Substitutions in a nanobody against barrier-to-autointegration factor

Our target was barrier-to-autointegration factor from zebrafish, Danio rerio, with this sequence: MSSTSQKHKDFVAEPMGEKSVMALAGIGEVLGKRLEEKGFDKAYVVLGQFLVLRKDEELFREWLKDTCGANTKQQGDCYSCLREWCDSFL

Our starting binder was a nanobody of 118 residues: EVQLVESGGRLVRTGGSLRLSCAASGSTIPDVVMGWFRQAPGKEREVVALIGPLGRPRWHADFVKGRFTISRDNAKNTVYLQMNSLKPEDTAVYYCAALDLPDLKLYWGQGTQVTVSS

Predicted starting complex, target first:
């Protein structure tokens, strides 16, 4: 059985456009609001962070934890979501 | 659509300093990742520094460690590269680049020549 969430599958199925940061796997209302407060209101702004960190998993996980308090699962879900999206559309 | 215009490249002596500017138009600052790349004759273009749409985080290549600093002024839609302690090895055409995040299109400037003499 796949453990990949429906949220992940939905996000990577198409270009992200103007989707909210909360559309990212691992980012719910609580983390999303924290990210919005720091200017990361759209998924593409978080994509920008991911790219500046050169898509490095460890650096991105640490940034997400430090910025919005993501736990280990949430960090992994968001990283995997962005990485797969990038593989498909970049 | 993003248009980029670099300026500031010139001949400088080893140990000197130089500030490059890249003016961007046609996009809002929160929507753009920006960076500086360089290409020496006969070499592949290489990334020098990157800056996120909100001005952080910033990333610098190891070969410019502590010598170059990328920054941006959102009010002017301009990104800068402050280059200190220049070496002959830094001689290259420096290109500004912008990734427009909503459409994922990569834009390049025309380049500005930096020459560092012994």

Every structure and every effect on binding here was computed rather than measured. Residues are numbered sequentially along each chain, not by an antibody scheme.

The site centred on a largely nonpolar helical stretch of the target, from Tyr44 to Val52. The binder's CDR1 met Tyr44, Gly48 and Val52, its CDR2 covered a patch running from Gly39 to Arg54, and its CDR3 reached from Tyr44 across to Trp85 and Leu90. Each trial was built on the best design so far, the current lead, and compared with it.

The first trial combined Val33Leu, Pro57Asn and Asp103Thr in the binder. Val33 in CDR1 had rested on target Gly48 and Val52, Pro57 in CDR2 on target Gln49, Val52 and Leu53, and Asp103 in CDR3 had no stable partner. The binder bearing all three was predicted to slightly outperform the start and became the current lead. Leu33 now met target Leu51, Asn57 hydrogen-bonded to target Gln49, and binder Arg56 to the backbone of target Lys38. The new hydrogen bonds may have helped, but no single substitution could be credited.

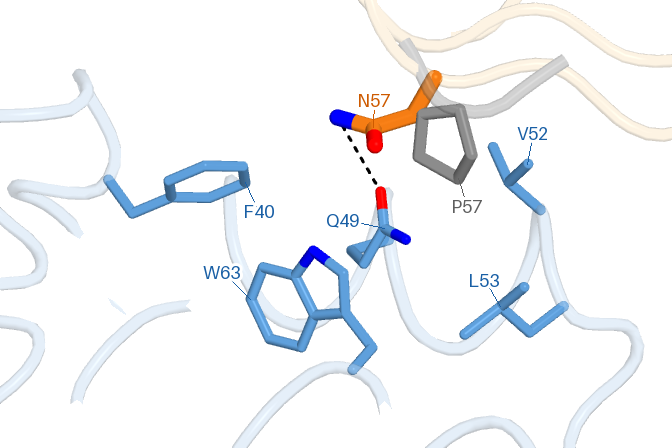
Pro57Asn near target Gln49, Val52 and Leu53, with the old side chain gray, the new one orange and target residues blue. Only one of the repeated predictions is pictured each time, with dashes for its possible hydrogen bonds; some don't hold up in repeat predictions, and the text doesn't count them.

Next came Asp31Thr in CDR1, where the aspartate had lain against target Tyr44 and hydrogen-bonded to it. Our model suggested that this slightly enhanced recognition, and it was kept. Thr31 stayed against the tyrosine without the hydrogen bond, while binder Leu101 gained target Leu47. An uncharged side chain may have been easier to bury beside the ring.

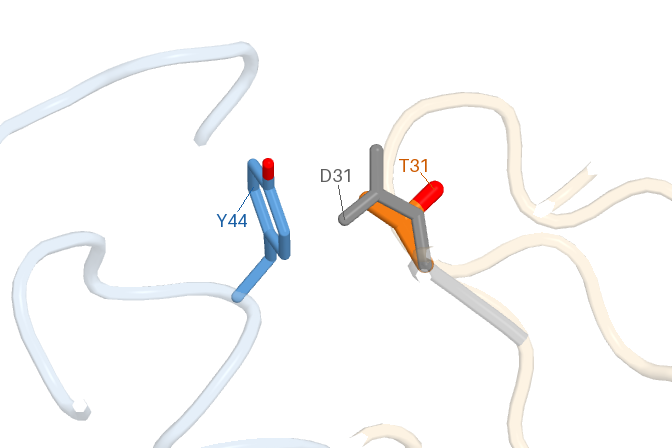
Asp31Thr beside target Tyr44.

The third trial made Leu54Thr in CDR2, replacing a leucine that touched target Gly39, Phe40 and Val45. Carrying it, the binder was essentially unchanged in predicted binding, so the current lead stood. Thr54 found no lasting contact, and the links from binder Arg56 to target Lys38 and binder Leu101 to target Leu47 disappeared. Those contacts apparently contributed little.

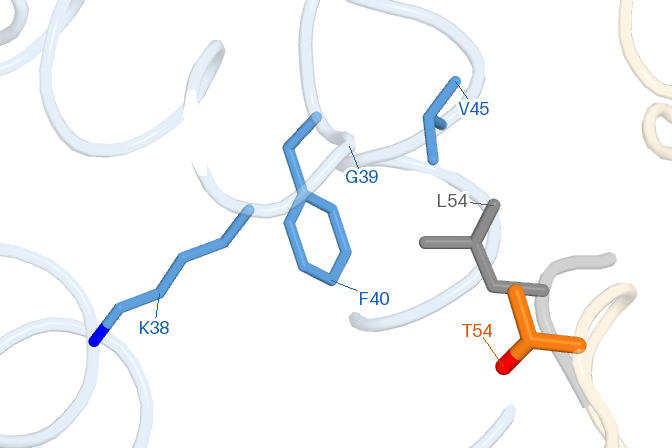
Leu54Thr with target Lys38, Gly39, Phe40 and Val45.

Gly52Phe changed a CDR2 glycine that only grazed target Val52. This binder was predicted to fall far short of the current lead and was dropped. It could no longer be placed reliably on the target, perhaps because a bulky ring did not fit where there had been no side chain.

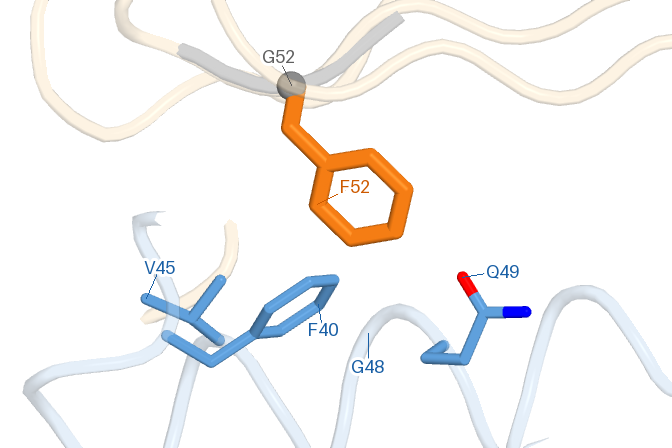
Gly52Phe with target Phe40, Val45, Gly48 and Gln49, the earlier binder superimposed.

Asn57Lys replaced the CDR2 asparagine lying against target Gln49. Our model suggested that it greatly hindered recognition, and Asn57 stayed. No dependable binding arrangement emerged. A long, charged side chain probably suited this spot less well than a short, neutral amide.

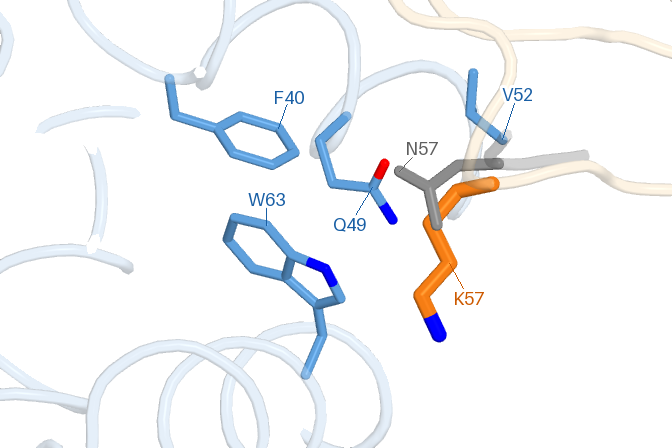
Asn57Lys with target Phe40, Gln49, Val52 and Trp63.

The sixth trial made Leu104Met in CDR3, where the leucine sat on target Trp85 and Leu90. With methionine, the binder was slightly impaired in predicted binding and was set aside. Met104 kept both partners and added target Leu47, so the contacts alone did not explain the decline.

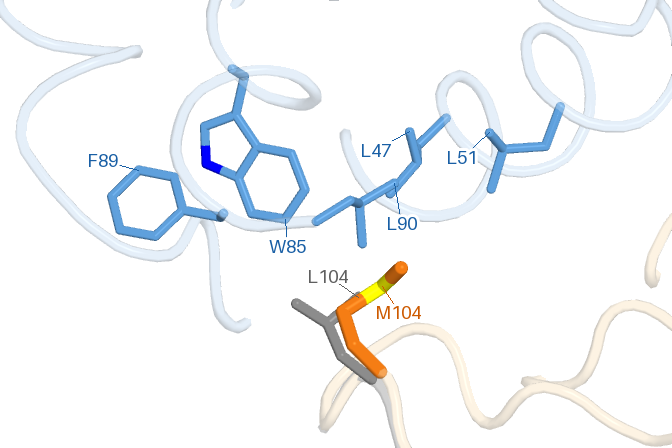
Leu104Met among target Leu47, Trp85 and Leu90.

Leu101Ile altered the CDR3 leucine that covered target Tyr44, Leu47 and Gly48. The binder bearing it underperformed the current lead in the prediction and was not kept. Ile101 traded target Gly48 for Met16. Binder Pro30 and Val32 took over from Thr31 and Pro102 on target Tyr44, while binder Pro53 gained target Val45 and binder Leu104 lost target Leu90. Branching closer to the backbone seems to have unsettled the surrounding fit.

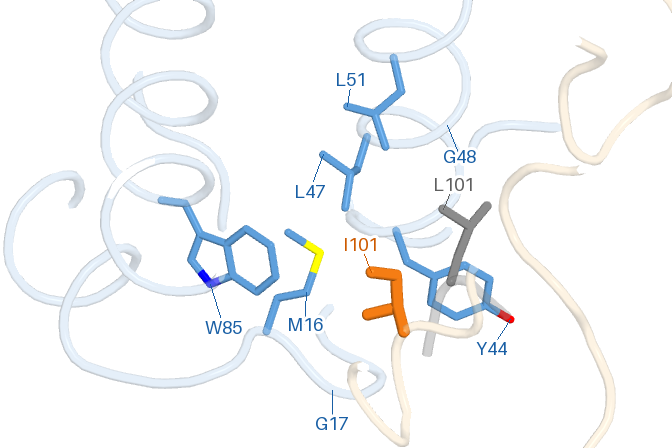
Leu101Ile with target Met16, Tyr44, Leu47 and Gly48.

Leu104Ala shortened the CDR3 side chain resting on target Trp85 and Leu90. Our model suggested that it greatly enhanced recognition, and it entered the current lead. Ala104 retained Trp85, binder Leu99 took up target Leu90, and binder Pro102 settled against target Gly17 with a hydrogen bond between their backbones. Binder Leu54 lost target Gly39. The smaller residue probably let CDR3 sit closer than either leucine or methionine allowed.

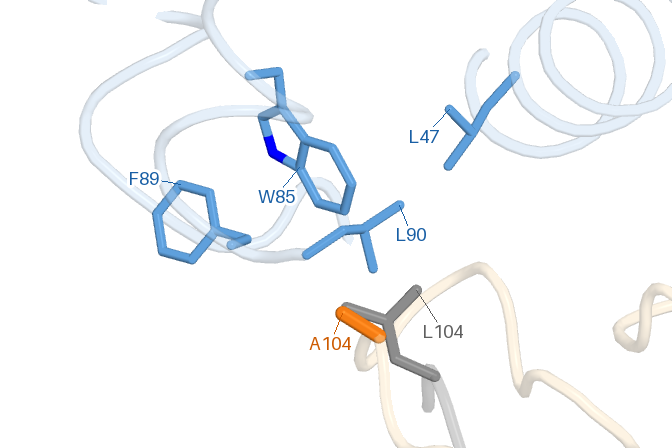
Leu104Ala with target Trp85, Phe89 and Leu90.

The ninth trial made Leu54Thr in this new background, where the leucine leaned on target Val45. Predicted binding was about the same, and Leu54 remained. Thr54 again had no stable partner, while binder Pro102 added a backbone hydrogen bond to target Met16. The repeated result suggested that the leucine was dispensable.

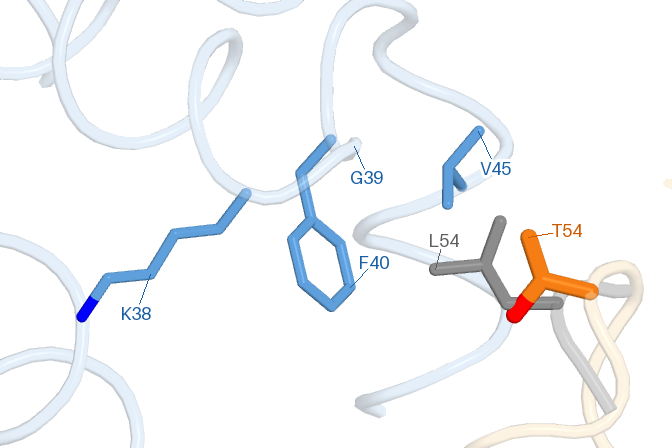
Leu54Thr near target Gly39, Phe40 and Val45.

Asn57Tyr exchanged the CDR2 residue that touched and hydrogen-bonded to target Gln49. The resulting binder was predicted to underperform the current lead by a wide margin and was discarded. Its position on the target became uncertain. Since proline and asparagine had both been accommodated, tyrosine, like lysine, may simply have been too large.

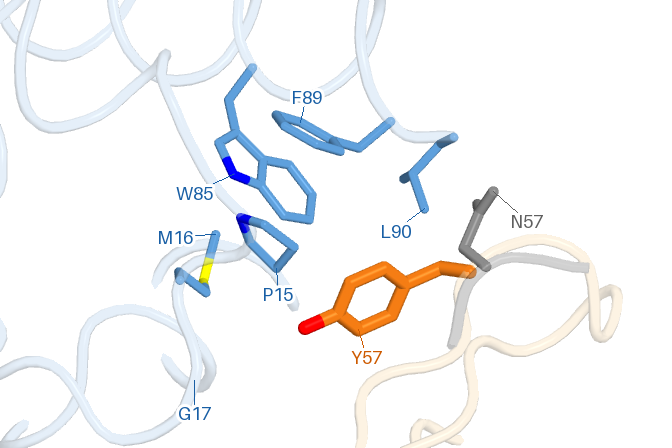
Asn57Tyr with target Met16, Trp85 and Phe89, the earlier binder superimposed.

The eleventh trial combined Pro30Ser, Leu54Ser and Ala104Gly, one in each CDR. Pro30 had no regular contact, Leu54 touched target Val45, and Ala104 touched target Trp85. Our model suggested that the set hindered recognition, so it was not adopted. Neither serine engaged the target steadily, and Gly104 only brushed Trp85, Phe89 and Leu90. Binder Asn57 shifted its packing from target Gln49 to Val52, and binder Pro102 gained a backbone hydrogen bond to target Met16. Losing the alanine's methyl group may have loosened CDR3, though the serines could also have been responsible.

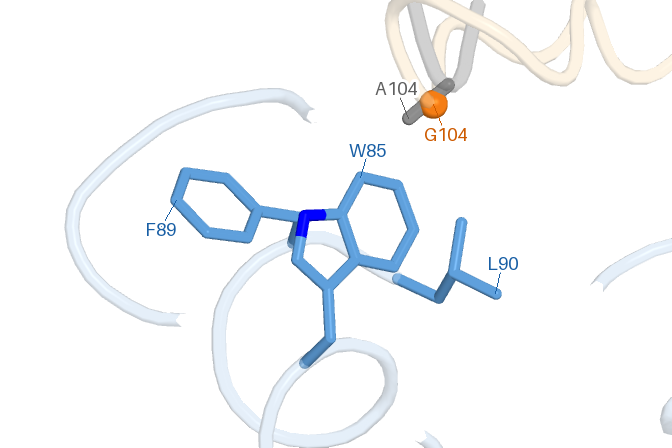
Ala104Gly with target Trp85, Phe89 and Leu90.

Arg58Thr replaced a CDR2 arginine in marginal contact with target Val52. Carrying it, the binder was improved in predicted binding and became the current lead. Thr58 touched Val52 just as lightly, but binder Leu54 regained target Gly39. These contacts hardly explained the gain, which may have come through the shape of the loop.

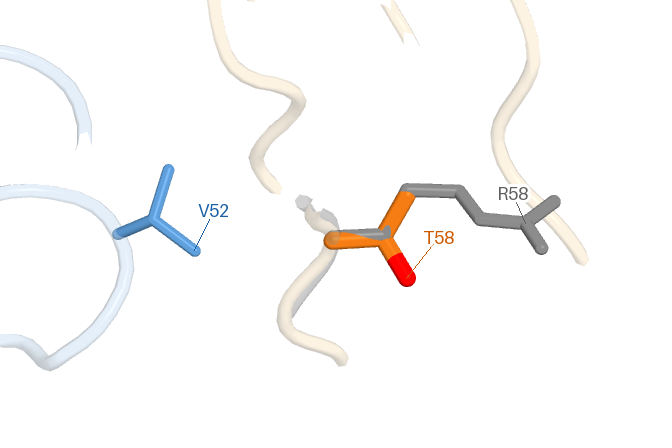
Arg58Thr near target Val52.

Leu106Lys changed a CDR3 leucine with no persistent target contact. The binder bearing it was predicted to outperform the current lead, and the lysine was carried forward. Lys106 just reached target Leu90. A charged side chain may have suited this peripheral position better than a greasy one, but so faint a contact left the reason open.

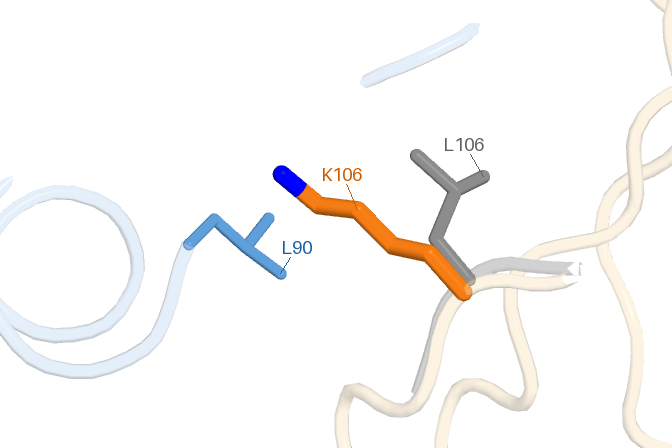
Leu106Lys near target Leu90.

Val32Phe enlarged a CDR1 residue that had no stable partner on the target. Our model suggested that it enhanced recognition, and it too was kept. Phe32 had no such partner either, so any benefit was presumably indirect, perhaps from firmer packing within the nanobody.

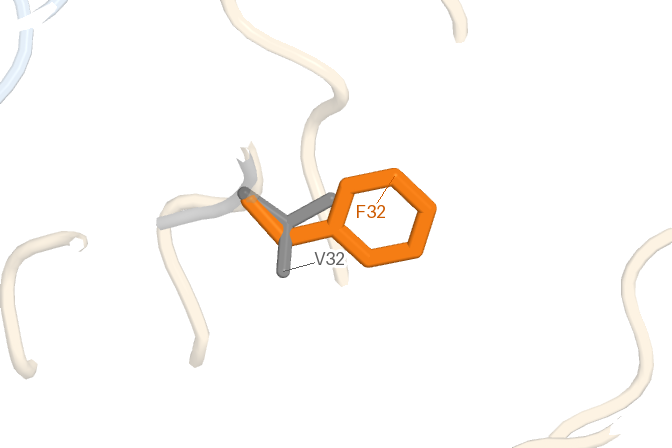
Val32Phe, with no target residue near enough to be drawn.

Leu101Asn put an amide in place of the CDR3 leucine on target Tyr44, Leu47 and Gly48. With it, the binder was severely impaired in predicted binding, and Leu101 stayed. No trustworthy placement on the target was found. Together with the isoleucine result, this suggested that the patch needed both the nonpolar character and the shape of leucine.

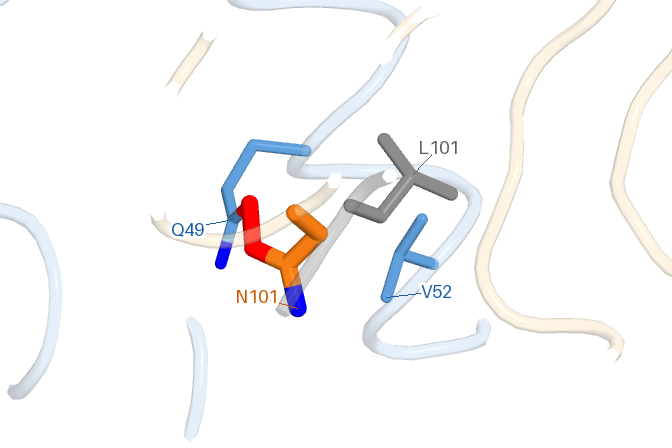
Leu101Asn with target Gln49 and Val52, the earlier binder superimposed.

Pro102His replaced the CDR3 proline that lay against target Gly17 and Tyr44 and shared a backbone hydrogen bond with Gly17. This binder was predicted to perform far below the current lead and was dropped. It sat differently on the target, with His102 still touching Gly17 but lacking both the hydrogen bond and Tyr44. Proline's compact, rigid ring had probably held the loop in a shape that served both partners.

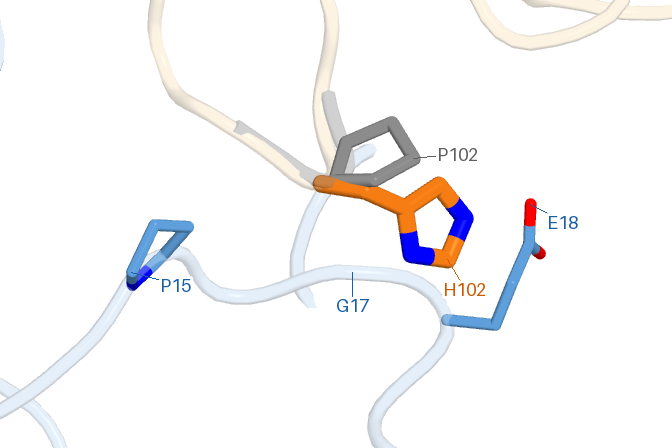
Pro102His with target Pro15, Gly17 and Glu18, the earlier binder superimposed.

The seventeenth trial combined Thr31Leu in CDR1 with Pro53Leu and Trp59Asp in CDR2. Thr31 had touched target Tyr44, Pro53 target Val45, and Trp59 target Val52 and Arg54. Our model suggested that the combination greatly hindered recognition, and the current lead stood. Leu31 only skimmed Tyr44, Leu53 moved onto it, and Asp59 kept both partners while forming a salt bridge with Arg54. Binder Asn57 and Leu101 lost their packing against target Gln49 and Gly48, respectively, and binder Ala104 switched from target Phe89 to Trp85. The salt bridge apparently could not offset the disturbed packing, though no substitution could be blamed alone.

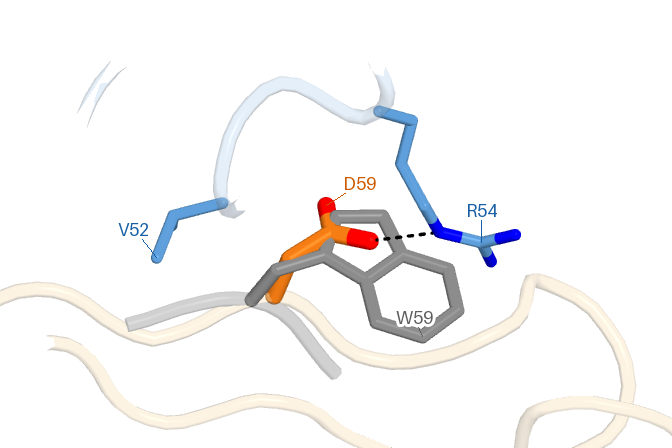
Trp59Asp with target Val52 and Arg54.

The best design overall was therefore the one from the fourteenth trial, carrying Asp31Thr, Val32Phe, Val33Leu, Pro57Asn, Arg58Thr, Asp103Thr, Leu104Ala and Leu106Lys. It was predicted to bind far better than the start, with a confidently modelled interface. This was its sequence: EVQLVESGGRLVRTGGSLRLSCAASGSTIPTFLMGWFRQAPGKEREVVALIGPLGRNTWHADFVKGRFTISRDNAKNTVYLQMNSLKPEDTAVYYCAALDLPTAKKYWGQGTQVTVSS

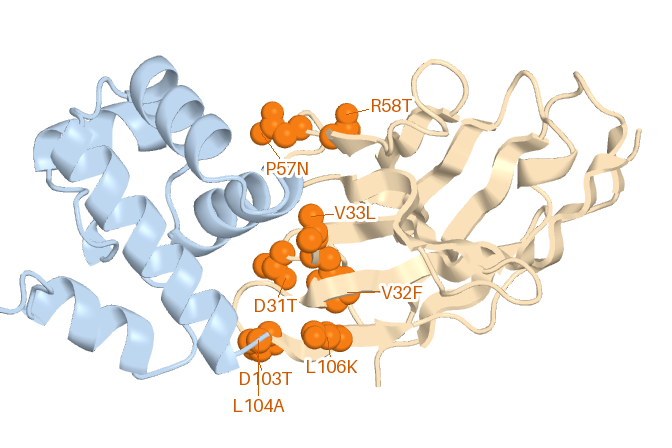
The whole final complex, with the target pale blue, the binder pale orange and side chains that differ from the start as orange spheres.

So what did this target want from a binder? The predictions favored close, mostly nonpolar cover of its helix. In CDR3 that meant Leu101 on target Tyr44, Leu47 and Gly48, Pro102 presenting its backbone to target Gly17, and a small alanine at 104 near target Trp85 and Phe89, with Leu99 reaching target Leu90. In CDR2 they favored keeping Gly52 and a compact residue at 57, where asparagine could hydrogen-bond to target Gln49. Binder Thr31, Leu33, Pro53 and Trp59 extended the cover, although the last three were never tested alone, and position 54 accepted either leucine or threonine. Phe32, Thr58 and Lys106 were also favored, despite little or no direct contact. Above all, the predictions argued against bulky residues at binder positions 52 and 57, a polar or differently branched residue at 101, histidine in place of Pro102, and a long side chain at 104.